Mutations in a minibinder against a TetR family regulator

The target is a TetR family transcriptional regulator C-terminal domain-containing protein from Phenylobacterium sp.

Target sequence: QYFPTKDDLIRALIQADLAEELDLVRLVNEADTLAEGLERTIRLSTTGPENLSSLSLRLEILAEAARNPRIAAEVCEADAQMTAAVADMIARRQQAGEVSADIKPGPAAELILSLFDGMIGRLAFADSDPEALARAATHLILAGLGVTRHPVD

Starting minibinder: GDETKRLIKLILKYLKKLIKKYKDKFSEEDIEEFYSFIDIAAKKFGVDDVDDDDYDFEINDDDDVKAIIDKLPPEYQEVFEELLELIKNALN

Folding the sequences together gives this model.
Amino acid sequence: QYFPTKDDLIRALIQADLAEELDLVRLVNEADTLAEGLERTIRLSTTGPENLSSLSLRLEILAEAARNPRIAAEVCEADAQMTAAVADMIARRQQAGEVSADIKPGPAAELILSLFDGMIGRLAFADSDPEALARAATHLILAGLGVTRHPVD
Amino acid sequence: GDETKRLIKLILKYLKKLIKKYKDKFSEEDIEEFYSFIDIAAKKFGVDDVDDDDYDFEINDDDDVKAIIDKLPPEYQEVFEELLELIKNALN
């Protein structure tokens, strides 16, 4: 028999969110091009079913983390895993010639994830068009990564 | 997708039925906490109006709901297992 606590439930929610996020990264890695992968997955993460409810939950978990060191540790670990996955995604596309060689995958991953955190806030309060915002985010990320470059061959 | 939301809605309806069935055995504080967590799960998965469809309730006991939980994507199963256990453990 399992003896759950409130922290165990919150941990399970954090792990469910992480699994969804890692699955999105996996889908980008499997796409033919970075542009196609990002367009699809960013749209899914910002305009998908009941996306405002899902996005706002992330903020509630962060608020709990501010008051609960055990939850803060779980969030920190989940964030580290997600950041590493995004950095790896960028590095793979860099090796393939899709992403500029000048990009540092680690800092780029951190900024991309920061952009999504900011978008969660905007979508929760502002009367933003989720589709337009998703397209704009995709363009900004691709431009920042220098995606218009391809191998000579 | 839609099937996952349908299954989650069934699970959440069962959990509310369970809370109501044993209401006299729970403190008001426990009941408030249980509903708060049900609302959190509903919010995460975009499920609303958990109370709208009570007359087609196909779940009668914990074994039924566990079977439904097992049909969910693996990454979601622990959320509902923990929520069920939270309520069950409060019964001693």

Every structure described here, and every gain, loss or lack of change in affinity, is a computed estimate rather than a measurement.

1. Ile40Met is predicted to be harmless but no help. In the binder's second helix, Ile40 rests against the target's Leu57. The longer, more flexible methionine keeps that contact and also reaches the target's Leu13. It is a reasonable partner for two leucines, but the extra reach brings no clear gain, and the starting design remains the incumbent, the best design so far.

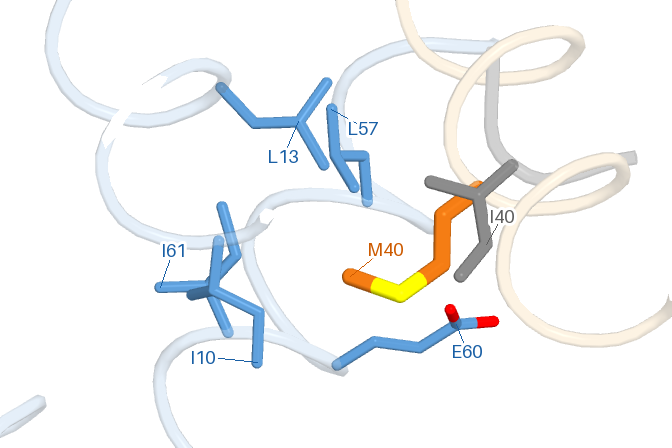
Ile40Met near the target's Ile10, Leu13, Leu57, Glu60 and Ile61, with the old side chain in gray, the new one in orange and target residues in blue. These views use one predicted model apiece and draw its polar contacts as dashes; the description keeps to bonds found in a majority of the models.

2. Ala41Val is expected to enhance affinity greatly. Ala41, the next residue along helix 2, has no consistent contact with the target, and valine only grazes the target's Leu13. So light a contact does not explain so large an effect. The two extra methyl groups may fill space beside the hydrophobic patch or settle the helix within the binder, but that is conjecture. This candidate becomes the incumbent.

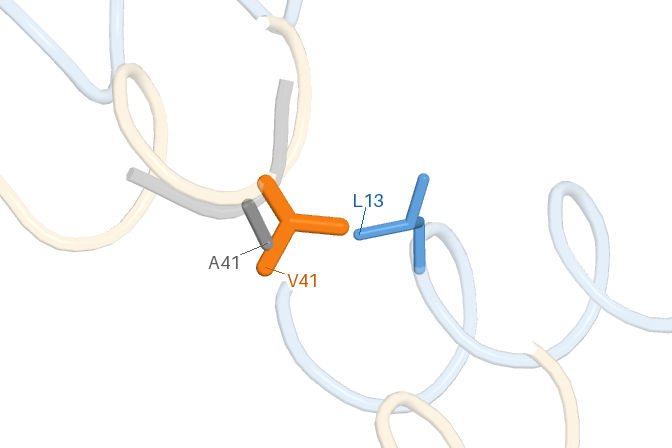
Ala41Val beside the target's Leu13.

3. For Glu82Thr, the predicted effect is positive. Glu82, in the binder's fourth helix, lies against the target's Asp8 and Leu9, which puts two negative charges close together. Threonine keeps both contacts without the charge and adds one with the target's loop residue Pro4. The binder's Glu85 and Leu86 also meet Pro4 now, and its Lys44 reaches the target's Ala16, although the salt bridge from binder Glu33 to target Lys6 is lost. Relief of repulsion and a closer fit against the loop probably both contribute. Thr82 is carried forward.

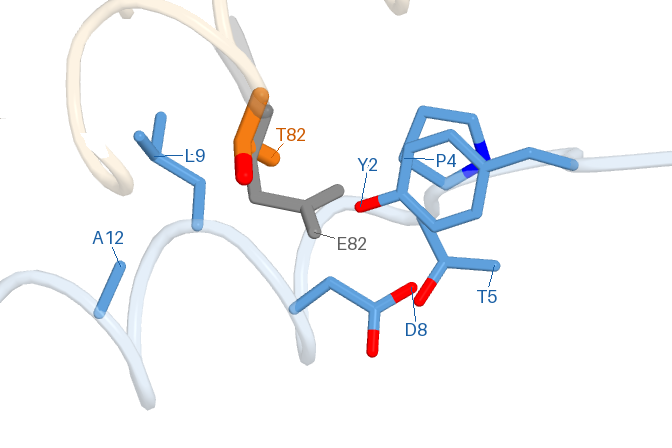
Glu82Thr with the target's Tyr2, Pro4, Thr5, Asp8, Leu9 and Ala12.

4. Thr82Leu ranks lower than the incumbent. Leucine still touches the target's Pro4 and Asp8 but loses Leu9, the very residue one would expect it to favor. The binder's Leu86 also comes away from Leu9, and its Lys44 from the target's Ala16. Removing the charge is apparently only part of what position 82 needs, and I suspect leucine is too bulky to let the helix sit as closely. Threonine stays.

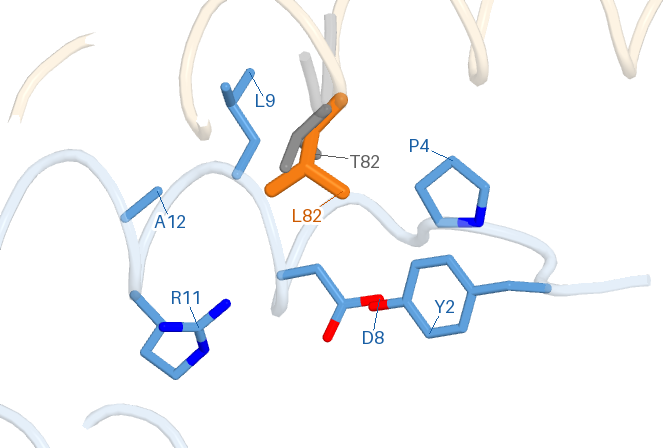
Thr82Leu among the target's Tyr2, Pro4, Asp8, Leu9, Arg11 and Ala12.

5. Val41Ile/Glu75Pro is expected to leave affinity about where it was. Val41 brushes the target's Leu9 and Leu13, while isoleucine brushes only Leu13. In helix 4, proline touches the target's Ala19 just as Glu75 does, suggesting that this contact needs no charge. Elsewhere the binder gains the salt bridge from Glu33 to target Lys6, a contact from Ile40 to target Glu60 and a backbone hydrogen bond between Lys43 and target Ser53. Against that, binder Lys44 leaves target Leu13 and Ala16, and binder Leu86 leaves target Pro4. These shifts may simply cancel, and neither mutation is kept.

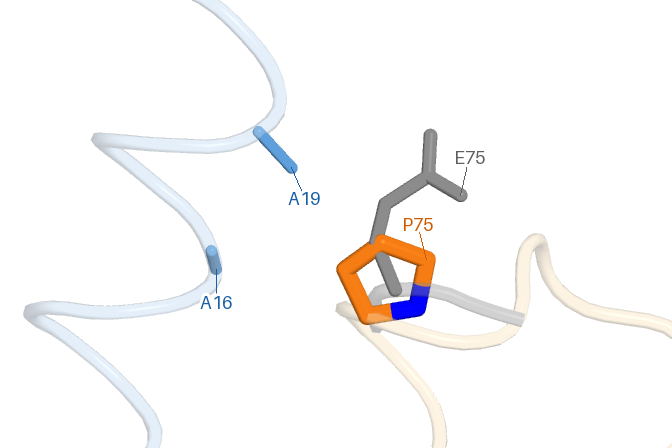
Glu75Pro with the target's Ala16 and Ala19.

6. Glu75Arg/Leu86Asn is predicted to be very harmful. The candidate cannot be placed reliably on the target, so there are no new contacts to interpret. In the incumbent, Glu75 touches the target's Ala19, and Leu86 lies against its Pro4, Thr5 and Leu9. A polar amide seems a poor substitute on that largely nonpolar surface, but the charge reversal at 75 comes with it, and the blame cannot be divided. Both are discarded.

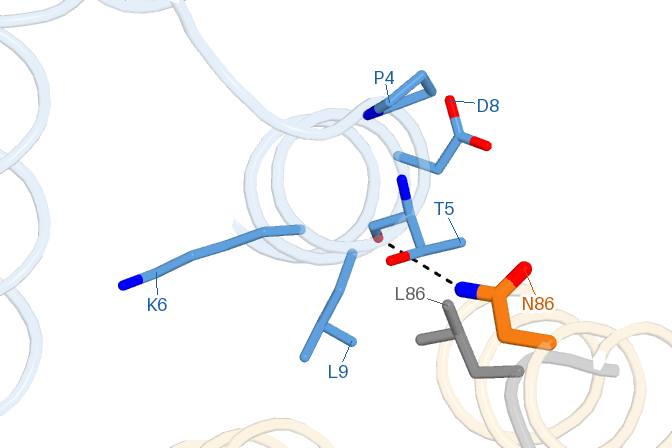
Leu86Asn and the target's Pro4, Thr5, Lys6, Asp8 and Leu9.

7. Leu86Ala is expected to reduce affinity. Where leucine covers the target's Pro4, Thr5 and Leu9, alanine only skims Phe3 and Pro4. The binder's Glu85 loses target Pro4 and its Lys44 loses target Ala16, while its Glu33 picks up target Phe3. The likely reading is that a sizeable hydrophobic side chain here helps seat helix 4 against the target's loop. The incumbent keeps Leu86.

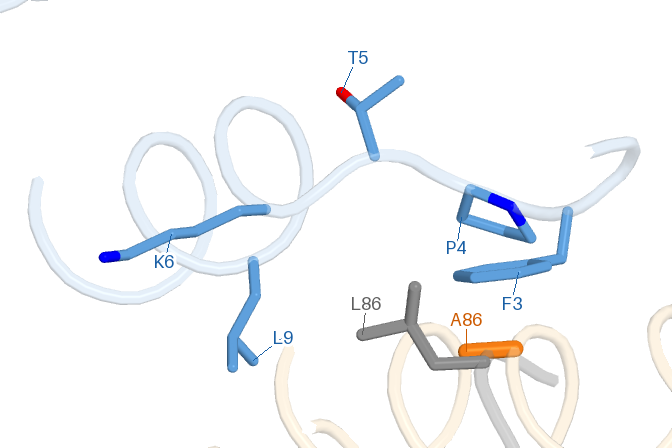
Leu86Ala near the target's Phe3, Pro4, Thr5, Lys6 and Leu9.

8. With Val41Gln/Val79Ser, the predicted effect is strongly negative, and the model finds no trustworthy binding arrangement. In the incumbent, both valines face the target's Leu13, Val41 lightly from helix 2 and Val79 from helix 4, where it also meets the target's Ala12. Polar side chains would be costly to bury against this surface without hydrogen-bond partners. Either mutation or both could be responsible, and the valines stay.

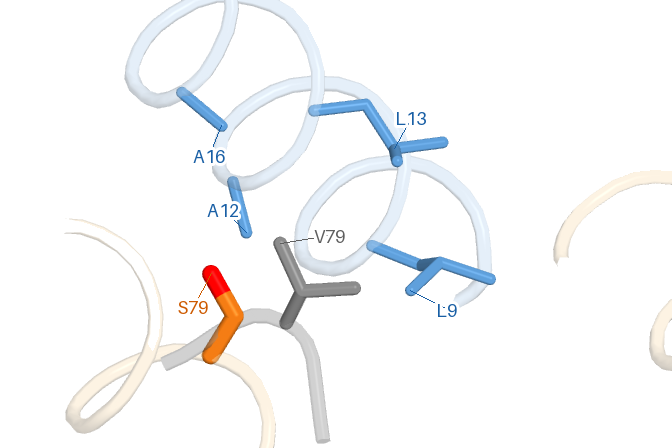
Val79Ser, overlaid on the incumbent's pose, with the target's Leu9, Ala12, Leu13 and Ala16.

9. Lys5Pro ranks level with the incumbent. Lys5, near the start of the binder's first helix, forms a salt bridge with the target's Glu50, whereas proline makes no lasting target contact. That ion pair seems to contribute little, as is common for exposed ones that compete with water. With nothing gained, Lys5 is retained.

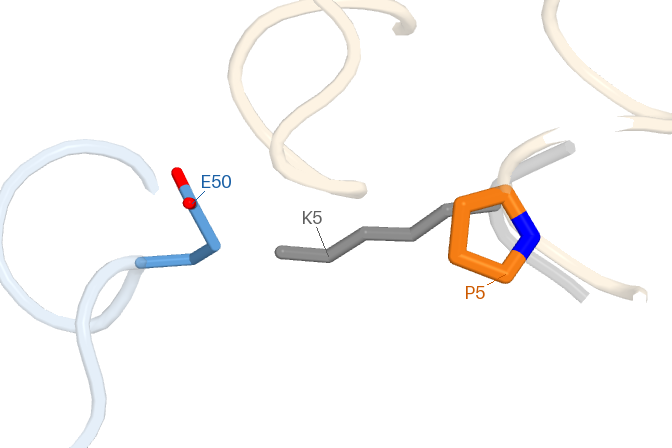
Lys5Pro and the target's Glu50.

10. The predicted effect of Val41Ile/Lys43Gln is neutral. Isoleucine again makes only glancing contact with the target's Leu13. Lys43, in helix 2, lightly touches the target's Ser53, Ser54 and Glu60, while glutamine settles against Ser53, with a backbone hydrogen bond there and another hydrogen bond to the target's Ser56. Binder Ile40 gains target Glu60, but binder Lys44 loses target Leu13 and Ala16. Those shifts at 40 and 44 also appear in candidate 5, so they may follow from Ile41. The added hydrogen bonds bring no net advantage, and the incumbent stands.

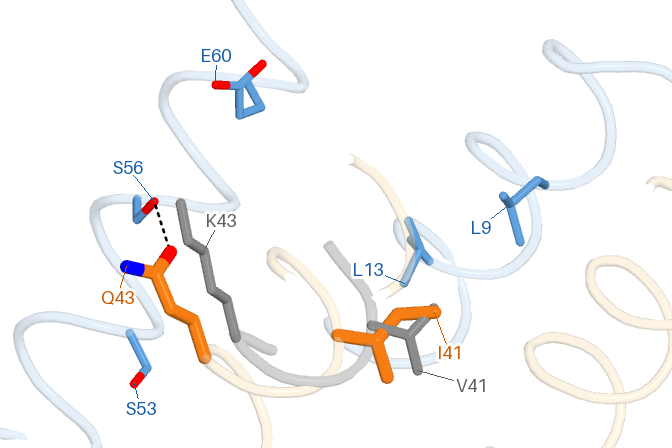
Lys43Gln and Val41Ile with the target's Leu9, Leu13, Ser53, Ser56 and Glu60.

11. Glu78Val/Asn89Ser is expected neither to help nor to hurt. Both positions are in helix 4. Valine touches the target's Ala12 as Glu78 does. Serine keeps Asn89's contact with the target's Phe3 but gives up its hydrogen bond to the backbone of target Tyr2, and binder Glu75 gains a contact with target Ala16. Both sites look tolerant, although opposing effects could be hidden within the pair. Neither mutation is carried forward.

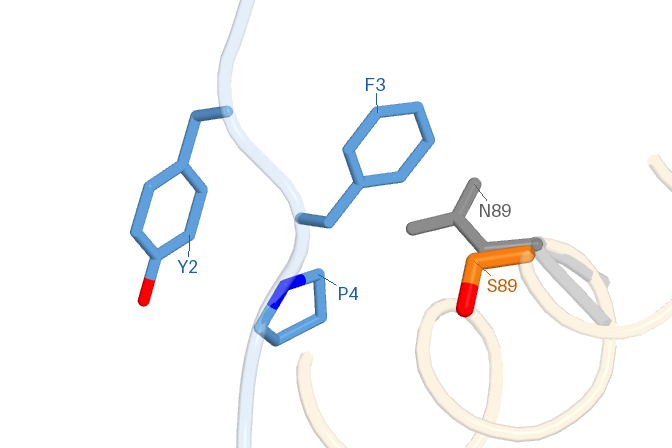
Asn89Ser beside the target's Tyr2, Phe3 and Pro4.

12. Glu85Asp is predicted to make little difference. From helix 4, Glu85 lies against the target's Tyr2 and Pro4. Aspartate has the same charge but is one methylene shorter, and only just reaches Pro4. The contacts it surrenders appear to be peripheral, and the incumbent is unchanged.

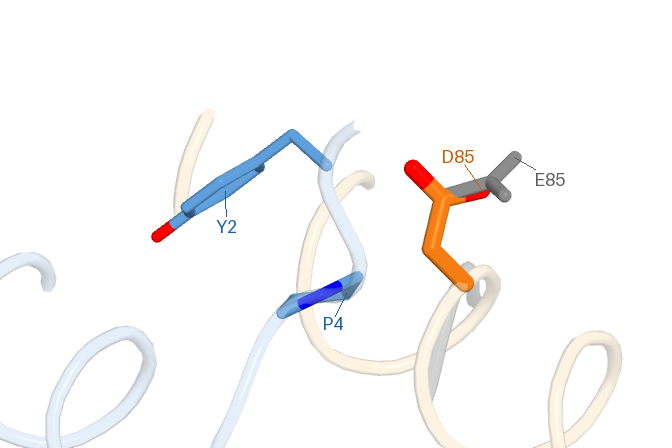
Glu85Asp with the target's Tyr2 and Pro4.

13. Lys44Tyr is expected to hurt. Lys44 does two jobs from helix 2: its aliphatic stem runs along the target's Leu13, Ala16, Asp17 and Leu57, and its amino group forms salt bridges with the target's Asp17 and Glu20. Tyrosine touches the same surface and hydrogen-bonds to the backbone of Asp17, but it cannot replace the salt bridges. The missing positive charge is the most plausible cause. Unlike the charge at binder position 5, this one seems to matter, and lysine stays.

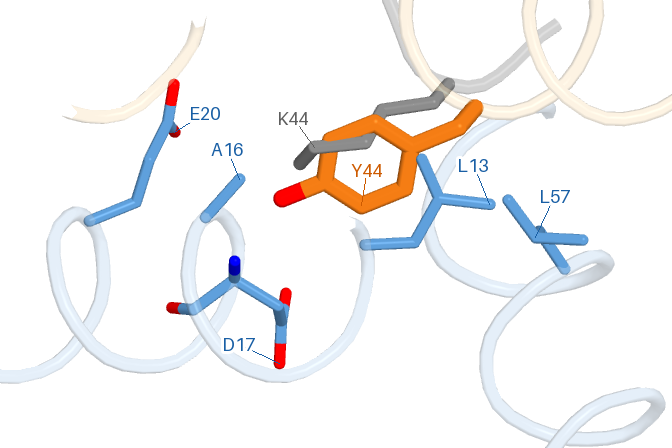
Lys44Tyr among the target's Leu13, Ala16, Asp17, Glu20 and Leu57.

14. Tyr76Lys/Thr82Ile ranks lower. Tyr76, in helix 4, rests against the target's Ala16 and Glu20 and hydrogen-bonds to Glu20. Lysine trades all of this for a salt bridge to Glu20. Isoleucine at 82 preserves threonine's contacts with the target's Pro4, Asp8 and Leu9, while binder Lys44 loses target Ala16. Losing the aromatic ring could explain the drop, but so could extra bulk at 82, given the result with leucine. The pair is dropped without settling which.

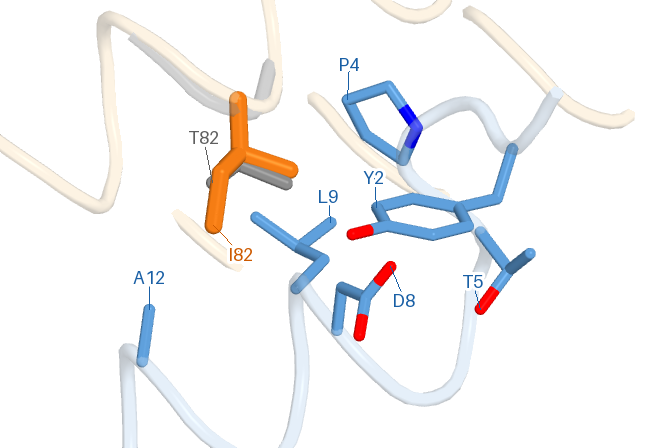
Thr82Ile near the target's Tyr2, Pro4, Thr5, Asp8, Leu9 and Ala12.

15. Val79Ala is expected to reduce affinity sharply. Val79 fits against the target's Ala12 and Leu13, whereas alanine makes only faint contact with these and with target Leu9. A new backbone hydrogen bond between binder Lys43 and target Ser53 does not compensate. Removing two methyl groups probably leaves a gap in the hydrophobic center of the interface, which suggests that the similarly small Ser79 contributes to the outcome of candidate 8. Val79 is kept.

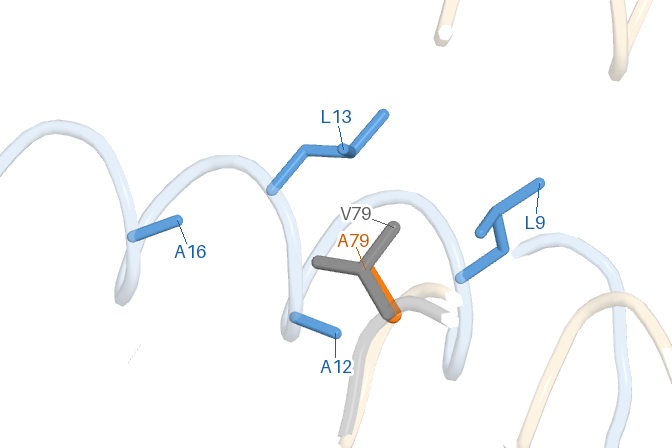
Val79Ala with the target's Leu9, Ala12, Leu13 and Ala16.

16. Phe37Ser/Ile40Met is predicted to be helpful. In helix 2, Phe37 lies against the target's Lys6 and Leu9, which serine scarcely reaches. Meanwhile Ile40's weak contacts with the target's Leu13, Leu57 and Glu60 give way to methionine's firmer ones with Ile10, Leu13 and Leu57. Binder Ser36 gains a hydrogen bond to target Lys6, and binder Lys43 a backbone hydrogen bond to target Ser53. Binder Lys44 loses target Ala16, and binder Leu86 loses target Pro4 and Leu9. Perhaps removing the ring lets methionine settle deeper. However, Met40 alone was tested only in the starting design, with a neutral prediction, and Ser37 never alone, so neither can take the credit. Both are carried forward.

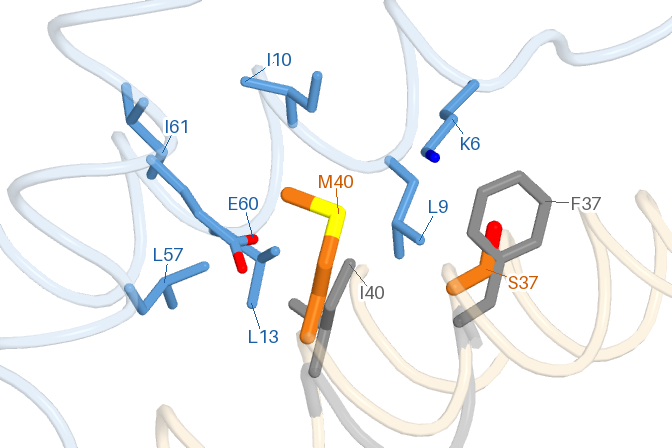
Ile40Met and Phe37Ser with the target's Lys6, Leu9, Ile10, Leu13, Leu57, Glu60 and Ile61.

This last candidate is the best overall. It carries Phe37Ser/Ile40Met/Ala41Val/Glu82Thr, ranks far higher than the starting design, and has a confidently predicted interface.

Final minibinder: GDETKRLIKLILKYLKKLIKKYKDKFSEEDIEEFYSSIDMVAKKFGVDDVDDDDYDFEINDDDDVKAIIDKLPPEYQEVFETLLELIKNALN

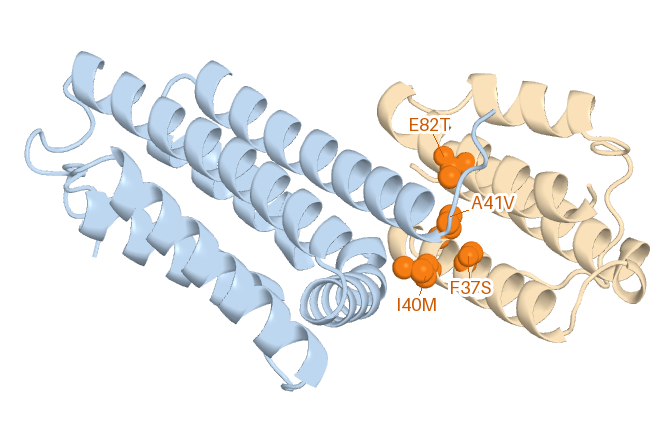
The whole final complex, with the target in pale blue, the binder in pale orange and the side chains that differ from the start as orange spheres.

The predictions favor a binder whose second and fourth helices cover the target's hydrophobic patch of Leu9, Ile10, Ala12, Leu13 and Leu57. Binder positions 41 and 79 do best with a branched hydrophobic side chain: valine is far ahead of alanine at both, and isoleucine appears tolerated at 41. Binder Leu83 adds contact with the target's Leu9, though it is never varied, and Met40 is favored in company with Ser37. Around this center, binder position 44 prefers a long, positively charged side chain for the target's Asp17 and Glu20, and position 82 a small, uncharged one beside the target's Asp8. Binder Tyr76 and Leu86 are worth keeping, although the tyrosine is never tested alone and the leucine's contacts recede in the final model. Binder positions 5, 43, 75, 78, 85 and 89 accept at least one substitution with little predicted change, several of them only as part of a pair. The predictions argue against shrinking binder residues 79 or 86, putting glutamate or leucine at 82, giving up the charge at 44, or replacing the hydrophobic side chains at 41, 79 and 86 with polar ones, though that last warning rests on paired mutations.